# Side-chain swaps in a nanobody against a nucleoside diphosphate kinase regulator

The target is the nucleoside diphosphate kinase regulator from Sphingomonas.

Target sequence: MYEVLTGGGERPPLHLGERESDLVSNLAVRAEHRQPLVAAMLLAEIDRAEIHDDANLPGDVVTLGATVKFVDERTARLRTVTLVLPGDANISLGRISILTPIGAALYGLSAGQTIDWPDRTGEQRRIRILAVEQPVRT

Starting nanobody, numbered sequentially along the chain: QLQLVESGGGLVQAGGSLRLSCTASGSIIYMGWFRQGPGKEREFVAYINIQRGSTYYADSVKGRFTISRDNAKNTLYLQMNSLKSEDTAVYYCAADRPLKAGEIPVWGKGTRVTVSS

Here is the predicted structure of the unmutated complex.
């Protein structure tokens, strides 16, 4: 188990869709060489999650394509981002790759939950999910 | 154009109560309260998803503060009970329409709350 990205504390319950989490697991495995810590965190989080059929996942759960508002409670900085696959990432449009520390930390959380996350200096950041919107159905 | 106007701040003794109001001039889905104490960073207080009715609170205020909404008046309230000196701050209202990545919320100008011992 890789503890660095998780901060070593108790983590909130996770809920994931079966098909989507299988895709994310495969992505994490392929990324292990380049991003070992983020990949390990994603795989560990998926392994501990409660798995649902994707259609039954609650609407306030952070999934791929969801738009998420969260606050860094230390700085009160509010951010709204869309969680995407690496190939769709674009920081200037607020599209954050799931293969980043913040993207991995958000995955599977629900509105109202918090997670403690060490920054690069080892200081704990507390992130709270304030809102989740699923993508518009096509 | 979305505009937010806060009111209800004032001086209150510790243990007392105040109710803050925030009136929005446009359509909104998410609203919240934040505060900035003297010499401190701004911090999260409470948040509401208006469509679902879901509410969330910072640990420091849970059980003492209640966020609510009057849909007819497009007004957000923060009921603050059992006030402590550490609750002294400027309280800000924030609001969002449907979420869009990269967008910054609309902020009000703030209303001052002072809790004397």
């Amino acid at each position: 188990m890789y503890e660095v990205l998780t901060g070593g504390g108790e983590r909130p319950p996770l809920h994931l869709g079966e098909r989507e989490s299988d895709l994310v697991s495969n992505l994490a495995v392929r990324a292990e060489h380049r991003q070992p810590l983020v990949a390990a965190m994603l795989l560990a989080e998926i392994d501990r999650a409660e798995i649902h059929d994707d259609a039954n996942l609650p609407g306030d759960v952070v999934t791929l394509g969801a738009t998420v508002k969260f606050v860094d409670e230390r700085t009160a900085r509010l951010r709204t981002v869309t969680l995407v696959l690496p190939g769709d990432a674009n920081i200037s449009l607020g599209r954050i790759s799931i293969l980043t520390p913040i993207g991995a930390a958000l995955y599977g959380l629900s509105a109202g939950q918090t997670i403690d996350w060490p920054d690069r200096t080892g200081e704990q950041r507390r992130i709270r999910i304030l809102a989740v919107e699923q993508p518009v159905r096509t | 154009q979305l505009q937010l106007v806060e009111s209800g701040g004032g001086l209150v003794q510790a243990g007392g109560s105040l109710r803050l109001s925030c009136t929005a001039s446009g359509s909104i889905i998410y609203m919240g309260w934040f505060r900035q104490g003297p010499g401190k960073e701004r911090e999260f207080v409470a948040y509401i998803n208006i469509q679902r009715g879901s509410t969330y609170y910072a640990d420091s205020v849970k059980g003492r503060f209640t966020i609510s909404r009057d849909n007819a008046k497009n007004t957000l309230y923060l009921q603050m009970n059992s006030l402590k000196s550490e609750d002294t701050a400027v309280y800000y209202c924030a609001a969002d329409r449907p979420l869009k990545a990269g967008e910054i919320p609309v902020w009000g100008k703030g209303t001052r709350v002072t809790v004397s011992s």

All structures and binding outcomes here are computed predictions, not measurements.

## Trial 1: Y47H

Binder Tyr47, just before the CDR2 loop, rests against target Lys69 and Leu130. Does histidine here raise, lower or preserve predicted binding?

Result: It lowers it sharply, and no reliable complex emerges. The smaller, more polar ring probably covers the leucine and the lysine's carbon chain poorly. The start remains the parent sequence, on which the next swap is made.

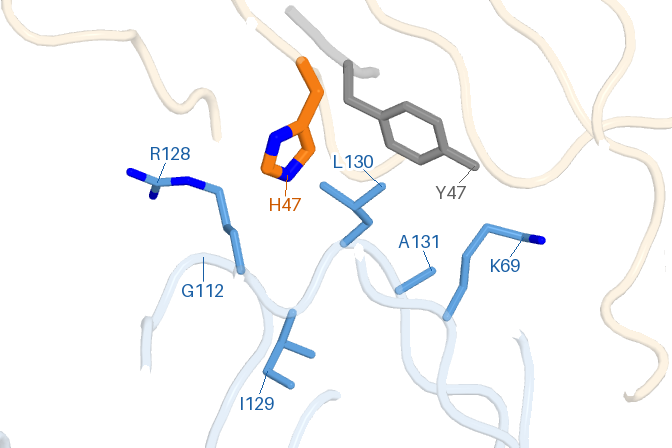
Y47H near target Lys69 and Leu130, with the old side chain gray, the new one orange and target residues blue. Each close-up shows one of several predicted models, with close polar atoms joined by dashes; the description keeps to bonds found in a majority of the models.

## Trial 2: L99Y

Leu99, in the binder's CDR3 loop, touches target Thr67, Lys69, Ala131 and Glu133, and its backbone hydrogen-bonds to Glu133. Will tyrosine let the binder engage more strongly?

Result: No, predicted binding is far weaker, and the binder's placement becomes uncertain. A long, rigid ring may not fit where the branched leucine sits.

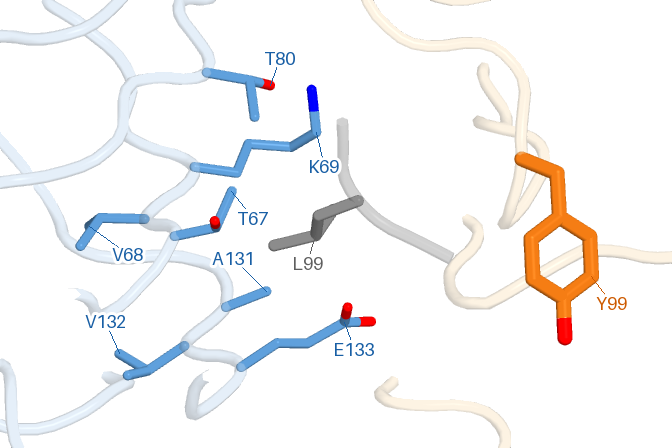
L99Y laid onto the parent's pose, near target Thr67, Lys69, Ala131 and Glu133.

## Trial 3: P98T

Binder Pro98, also in CDR3, only grazes target Glu133. Does threonine here do anything to binding at all?

Result: Yes, it strengthens predicted binding. Thr98 makes no lasting target contact, but binder Phe44 gains a backbone hydrogen bond with target Glu73, and binder Leu99 meets target Thr80. Removing proline's constraint may let the loop settle better. P98T joins the parent sequence.

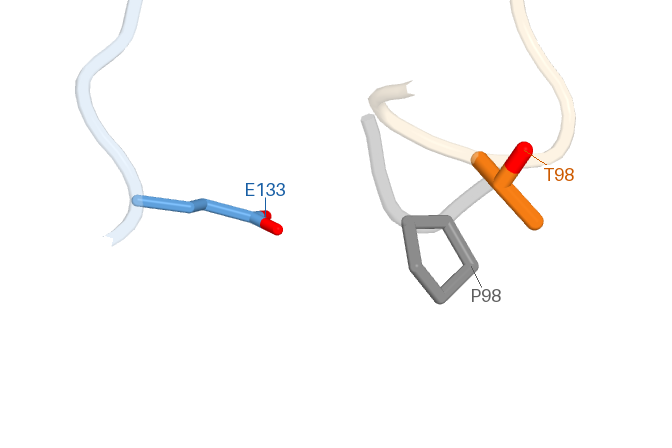
P98T beside target Glu133.

## Trial 4: Y47I

Isoleucine replaces binder Tyr47, whose ring lies on target Lys69 and Leu130. Should we worry about binding?

Result: Yes, it is predicted to worsen greatly, with no dependable binding position. Hydrophobicity alone seems insufficient, perhaps because a branched chain cannot supply a ring's flat face.

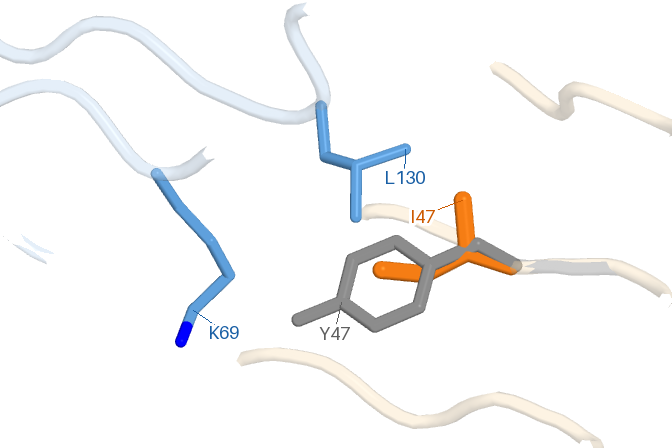
Y47I laid onto the parent's pose, with target Lys69 and Leu130.

## Trial 5: P105M

Binder Pro105, late in CDR3, contacts target Leu78. Would methionine help or hurt the interaction?

Result: It hurts badly in the prediction. Met105 still reaches Leu78, but the backbone bond between binder Phe44 and target Glu73 disappears. The longer side chain may nudge the two surfaces out of alignment.

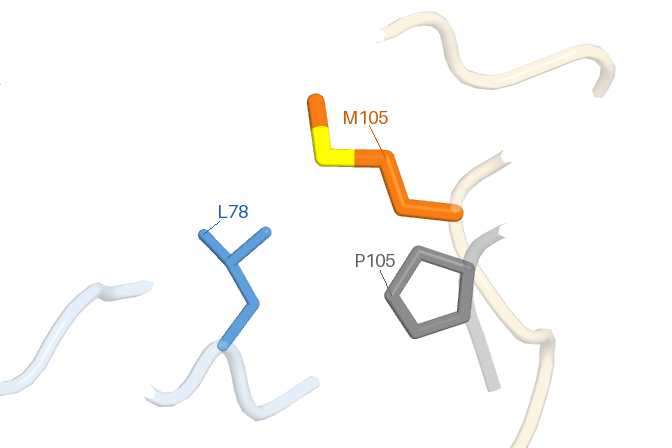
P105M beside target Leu78.

## Trial 6: Y47D and A101F

Binder Tyr47 covers target Lys69 and Leu130, while Ala101 in CDR3 sits against target Val81 and Gly94. Is binding gained or reduced with aspartate at 47 and phenylalanine at 101?

Result: Predicted binding is greatly reduced, and the model finds no convincing fit. A charge beside Leu130 or crowding near Gly94 could be responsible, but the trial cannot separate them.

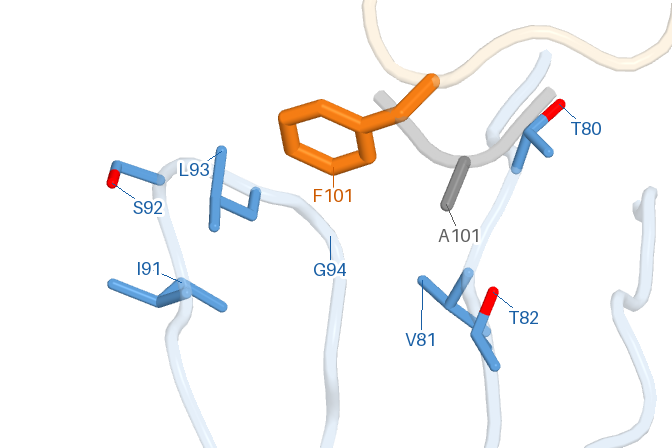
A101F near target Val81, Leu93 and Gly94.

## Trial 7: M31G and Q51V

Neither binder Met31, at the end of CDR1, nor Gln51, in CDR2, touches the target consistently. Do glycine and valine in their respective places raise, lower or preserve binding?

Result: They raise predicted binding, and both enter the parent sequence. Neither new residue holds a target contact. Binder Tyr30 gains packing against target Glu133, while binder Tyr56 loses it against target Leu130. These shifts do not clearly explain the gain, and neither swap can be credited alone.

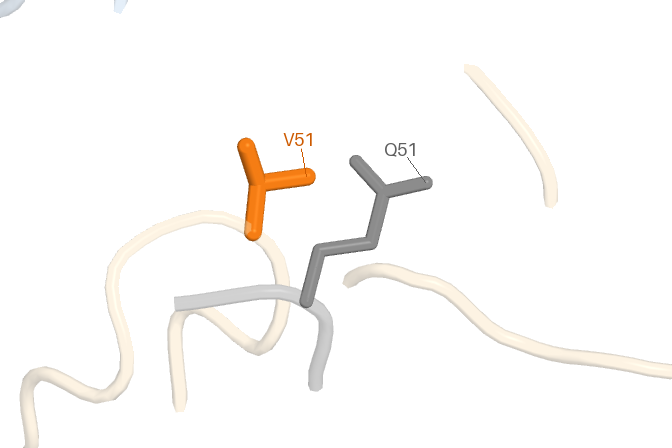
Q51V, with no target residue close enough to draw.

## Trial 8: Y30R

Binder Tyr30, in CDR1, lies against target Ala131 and Glu133 and hydrogen-bonds to the latter. Will arginine let the binder engage more strongly?

Result: No, modelled binding is much weaker, with no trustworthy pose. Arginine could in principle pair with the glutamate, but that apparently cannot replace the ring's packing and hydrogen bond.

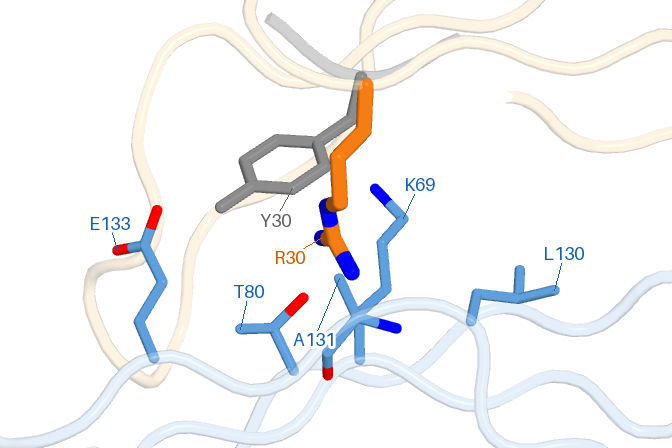
Y30R laid onto the parent's pose, near target Ala131 and Glu133.

## Trial 9: R52Y

Binder Arg52, in CDR2, touches target Gly59 and hydrogen-bonds to its backbone. Does tyrosine here affect binding at all?

Result: Yes, it weakens predicted binding. Tyr52 finds no stable partner, and binder Tyr30 loses its packing against target Glu133. Arginine's flexible reach and hydrogen-bond donors probably suit this spot better.

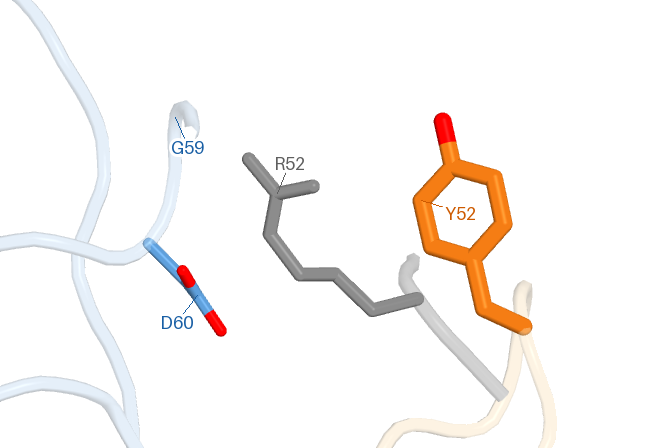
R52Y near target Gly59 and Asp60.

## Trial 10: Y56R

Binder Tyr56, just past the CDR2 loop, leans on a target loop at Ala111 and Gly112. Is a swap to arginine cause for worry?

Result: Yes, binding is predicted to fall steeply. Arg56 keeps both contacts and even hydrogen-bonds to the Ala111 backbone. However, binder Arg42 and Phe44 lose their backbone bonds to target Ala76 and Glu73, and binder Leu99 leaves target Ala131. The local gain seems to come at the expense of the wider fit.

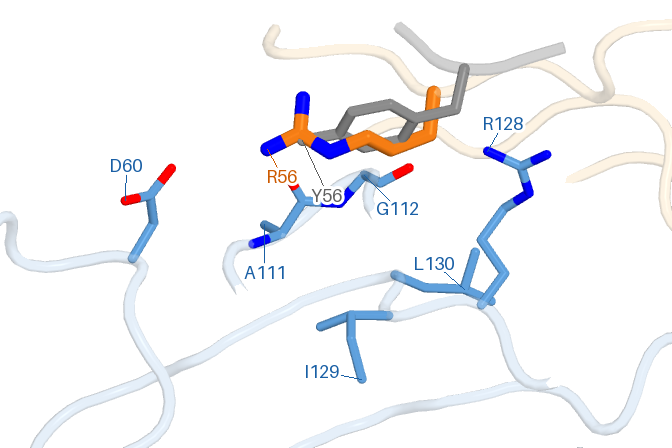
Y56R near target Ala111 and Gly112.

## Trial 11: Y47L and A101Y

Binder Tyr47 meets target Lys69 and Leu130, and binder Ala101 meets target Val81 and Gly94. Would leucine at 47 with tyrosine at 101 help or hurt?

Result: The pair severely hurts predicted binding and leaves the complex poorly defined. Losing the ring at 47 is a plausible cause, although bulk at 101 may contribute.

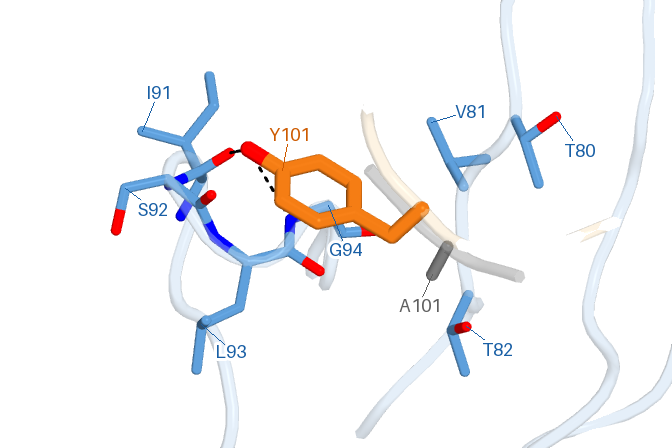
A101Y near target Val81, Ser92, Leu93 and Gly94.

## Trial 12: I29G

Binder Ile29, in CDR1, has no persistent contact with the target. Is binding gained or reduced with glycine?

Result: Predicted binding is gained, and I29G joins the parent sequence. Gly29 also lacks a regular partner, and binder Leu99 loses its contact with target Thr67, so the contacts do not explain the improvement. Added flexibility beside binder Tyr30 is one possibility.

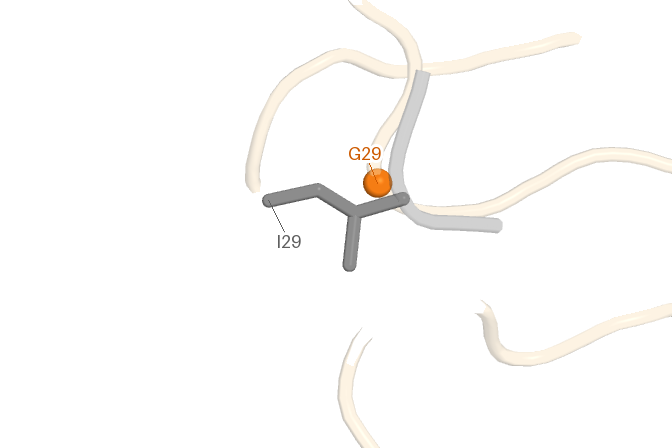
I29G, with no target residue near enough to show.

## Trial 13: P105A

Consider alanine in place of binder Pro105, which rests on target Leu78. Does it raise, lower or preserve binding?

Result: It roughly preserves predicted binding, and the parent sequence keeps proline. Ala105 only brushes Leu78, and binder Arg52 loses contact with target Asp60. Given the methionine result, this position seems to tolerate a small side chain better than a long one.

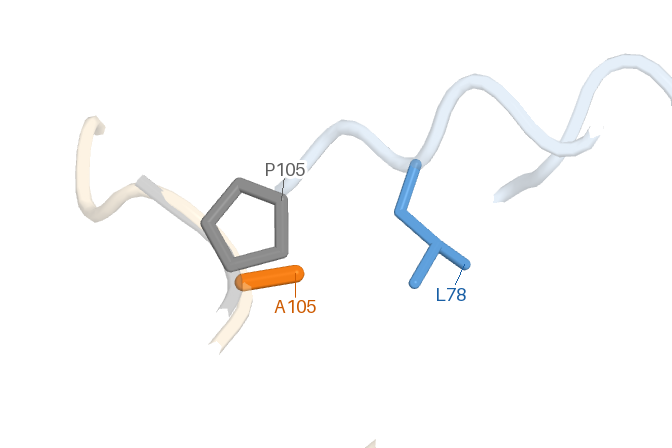
P105A beside target Leu78.

## Trial 14: L99R and G102F

In the binder's CDR3, Leu99 touches target Lys69, Ala131 and Glu133, and Gly102 bonds backbone to backbone with target Thr80. Will arginine at 99 and phenylalanine at 102 make the binder engage more strongly?

Result: No, far less strongly in the prediction, with no credible docking position. Arginine may be repelled by Lys69, and phenylalanine may obstruct the close backbone approach that glycine allows. Either or both could explain the loss.

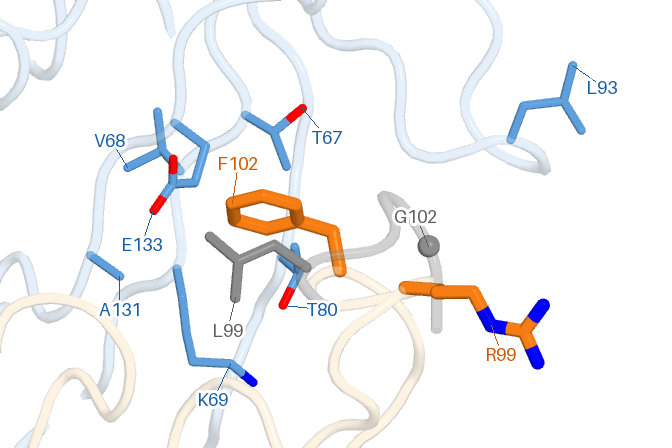
G102F and L99R laid onto the parent's pose, near target Lys69, Thr80 and Glu133.

## Trial 15: N49D and I104E

Binder Asn49, in CDR2, skims target Leu130 and Ala131, while Ile104, in CDR3, has no regular target contact. Does making both acidic do anything to binding?

Result: Not really. Predicted binding is about the same, and neither swap is kept. Asp49 skims the same residues. Binder Arg52 gains a hydrogen bond to the backbone of target Val132, and binder Leu99 regains target Thr67, so added contacts need not mean a better design.

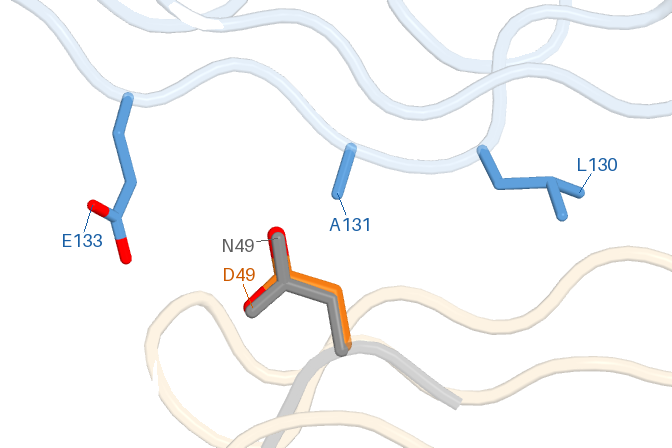
N49D near target Leu130, Ala131 and Glu133.

## Trial 16: I104E

Binder Ile104, which holds no target contact, now becomes glutamate on its own. Should we worry about binding?

Result: No, the swap seems to leave predicted binding alone. Glu104 likewise has no steady partner, so its charge probably stays in solvent. The parent sequence is unchanged.

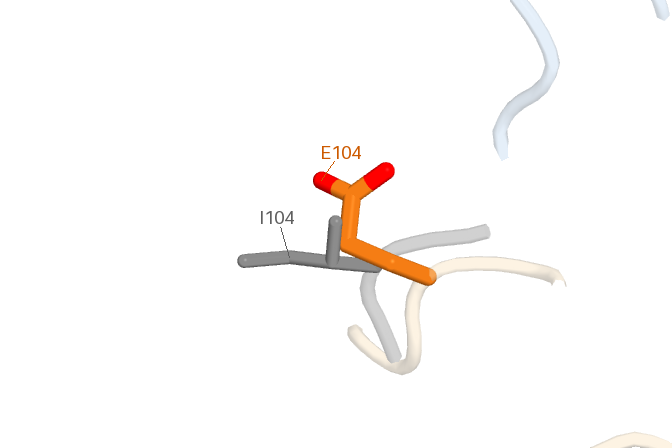
I104E, with no target residue within drawing range.

## Trial 17: A101Y

Binder Ala101 nestles against target Val81 and Gly94. Would tyrosine help or hurt, this time with binder Tyr47 intact?

Result: It hurts predicted binding. Tyr101 leaves Val81 and lies along target Ser92, Leu93 and Gly94. Binder Tyr47 gains a hydrogen bond to target Lys69, while target Arg128 gains one from the backbone of binder Tyr57 and a salt bridge with binder Asp59. These additions do not account for a loss, but the ring may be too large for alanine's niche.

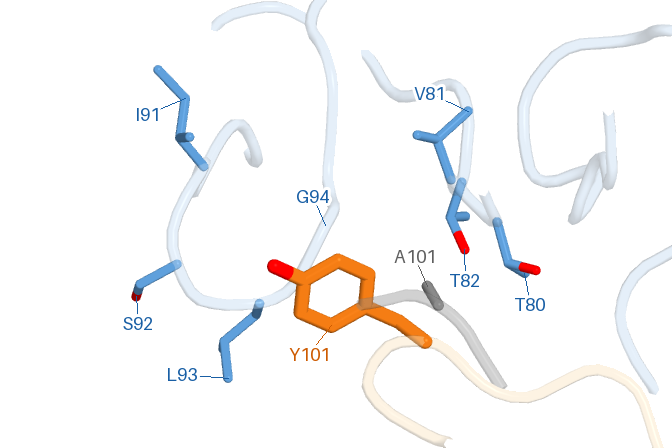
A101Y among target Val81, Ser92, Leu93 and Gly94.

## Trial 18: Y47F and Y56F

Binder Tyr47 contacts target Lys69 and Leu130, and binder Tyr56 contacts target Ala111 and Gly112. Is binding gained or reduced when both become phenylalanine?

Result: Neither. Predicted binding is essentially unchanged, and the parent sequence keeps its tyrosines. Both rings retain their partners, and Phe56 also reaches Leu130. This suggests that the rings matter more than their hydroxyl groups.

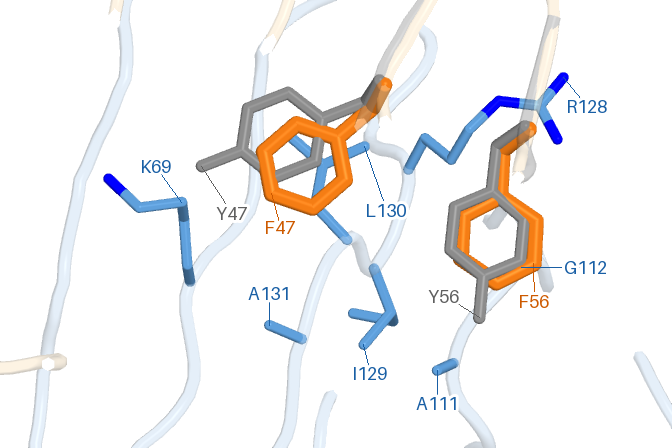
Y56F and Y47F near target Lys69, Ala111, Gly112 and Leu130.

## What this target wants from a binder

The best design carries I29G, M31G, Q51V and P98T. It is predicted to bind far better than the start, with a confidently modelled interface.

Final sequence: QLQLVESGGGLVQAGGSLRLSCTASGSIGYGGWFRQGPGKEREFVAYINIVRGSTYYADSVKGRFTISRDNAKNTLYLQMNSLKSEDTAVYYCAADRTLKAGEIPVWGKGTRVTVSS

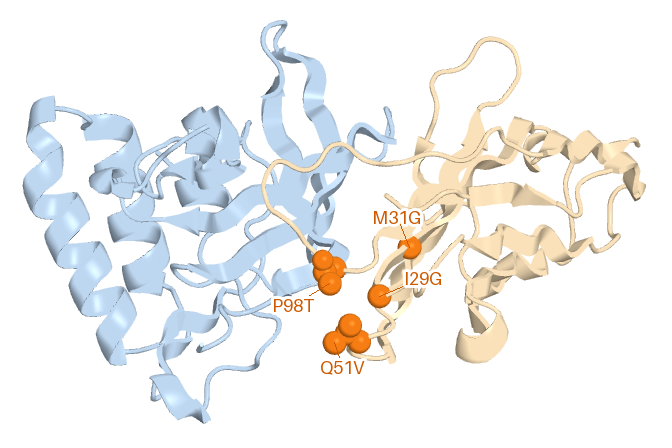
The whole final complex, with the target pale blue, the binder pale orange and side chains that differ from the start as orange spheres.

The predictions favor aromatic and hydrophobic side chains laid across the target's strands and neighboring loops. Binder position 47 wants tyrosine or phenylalanine over target Lys69 and Leu130, as does position 56 beside target Ala111 and Gly112. Binder Tyr30 and Leu99 suit the patch at target Ala131 and Glu133. Small residues are favored at binder positions 101 and 105, and probably at 102, which is changed only alongside another swap.

Other modelled contacts are untested by swaps. Binder Phe34 and Trp107 meet target Leu78, and binder Phe44 covers target Val71, Arg128 and Leu130. Binder Arg42 and Phe44 form backbone bonds with target Ala76 and Glu73, while binder Asp59 and Asp96 form salt bridges with target Arg126 and Lys69.

The predictions favor keeping arginine at binder position 52, near target Asp60, but avoiding it at 30 and 56. They also argue against histidine or isoleucine at 47, tyrosine at 99, and bulk at 101 or 105. The favored approach is to preserve the contact side chains and vary nearby residues that make little or no target contact, where every predicted gain in this series arises.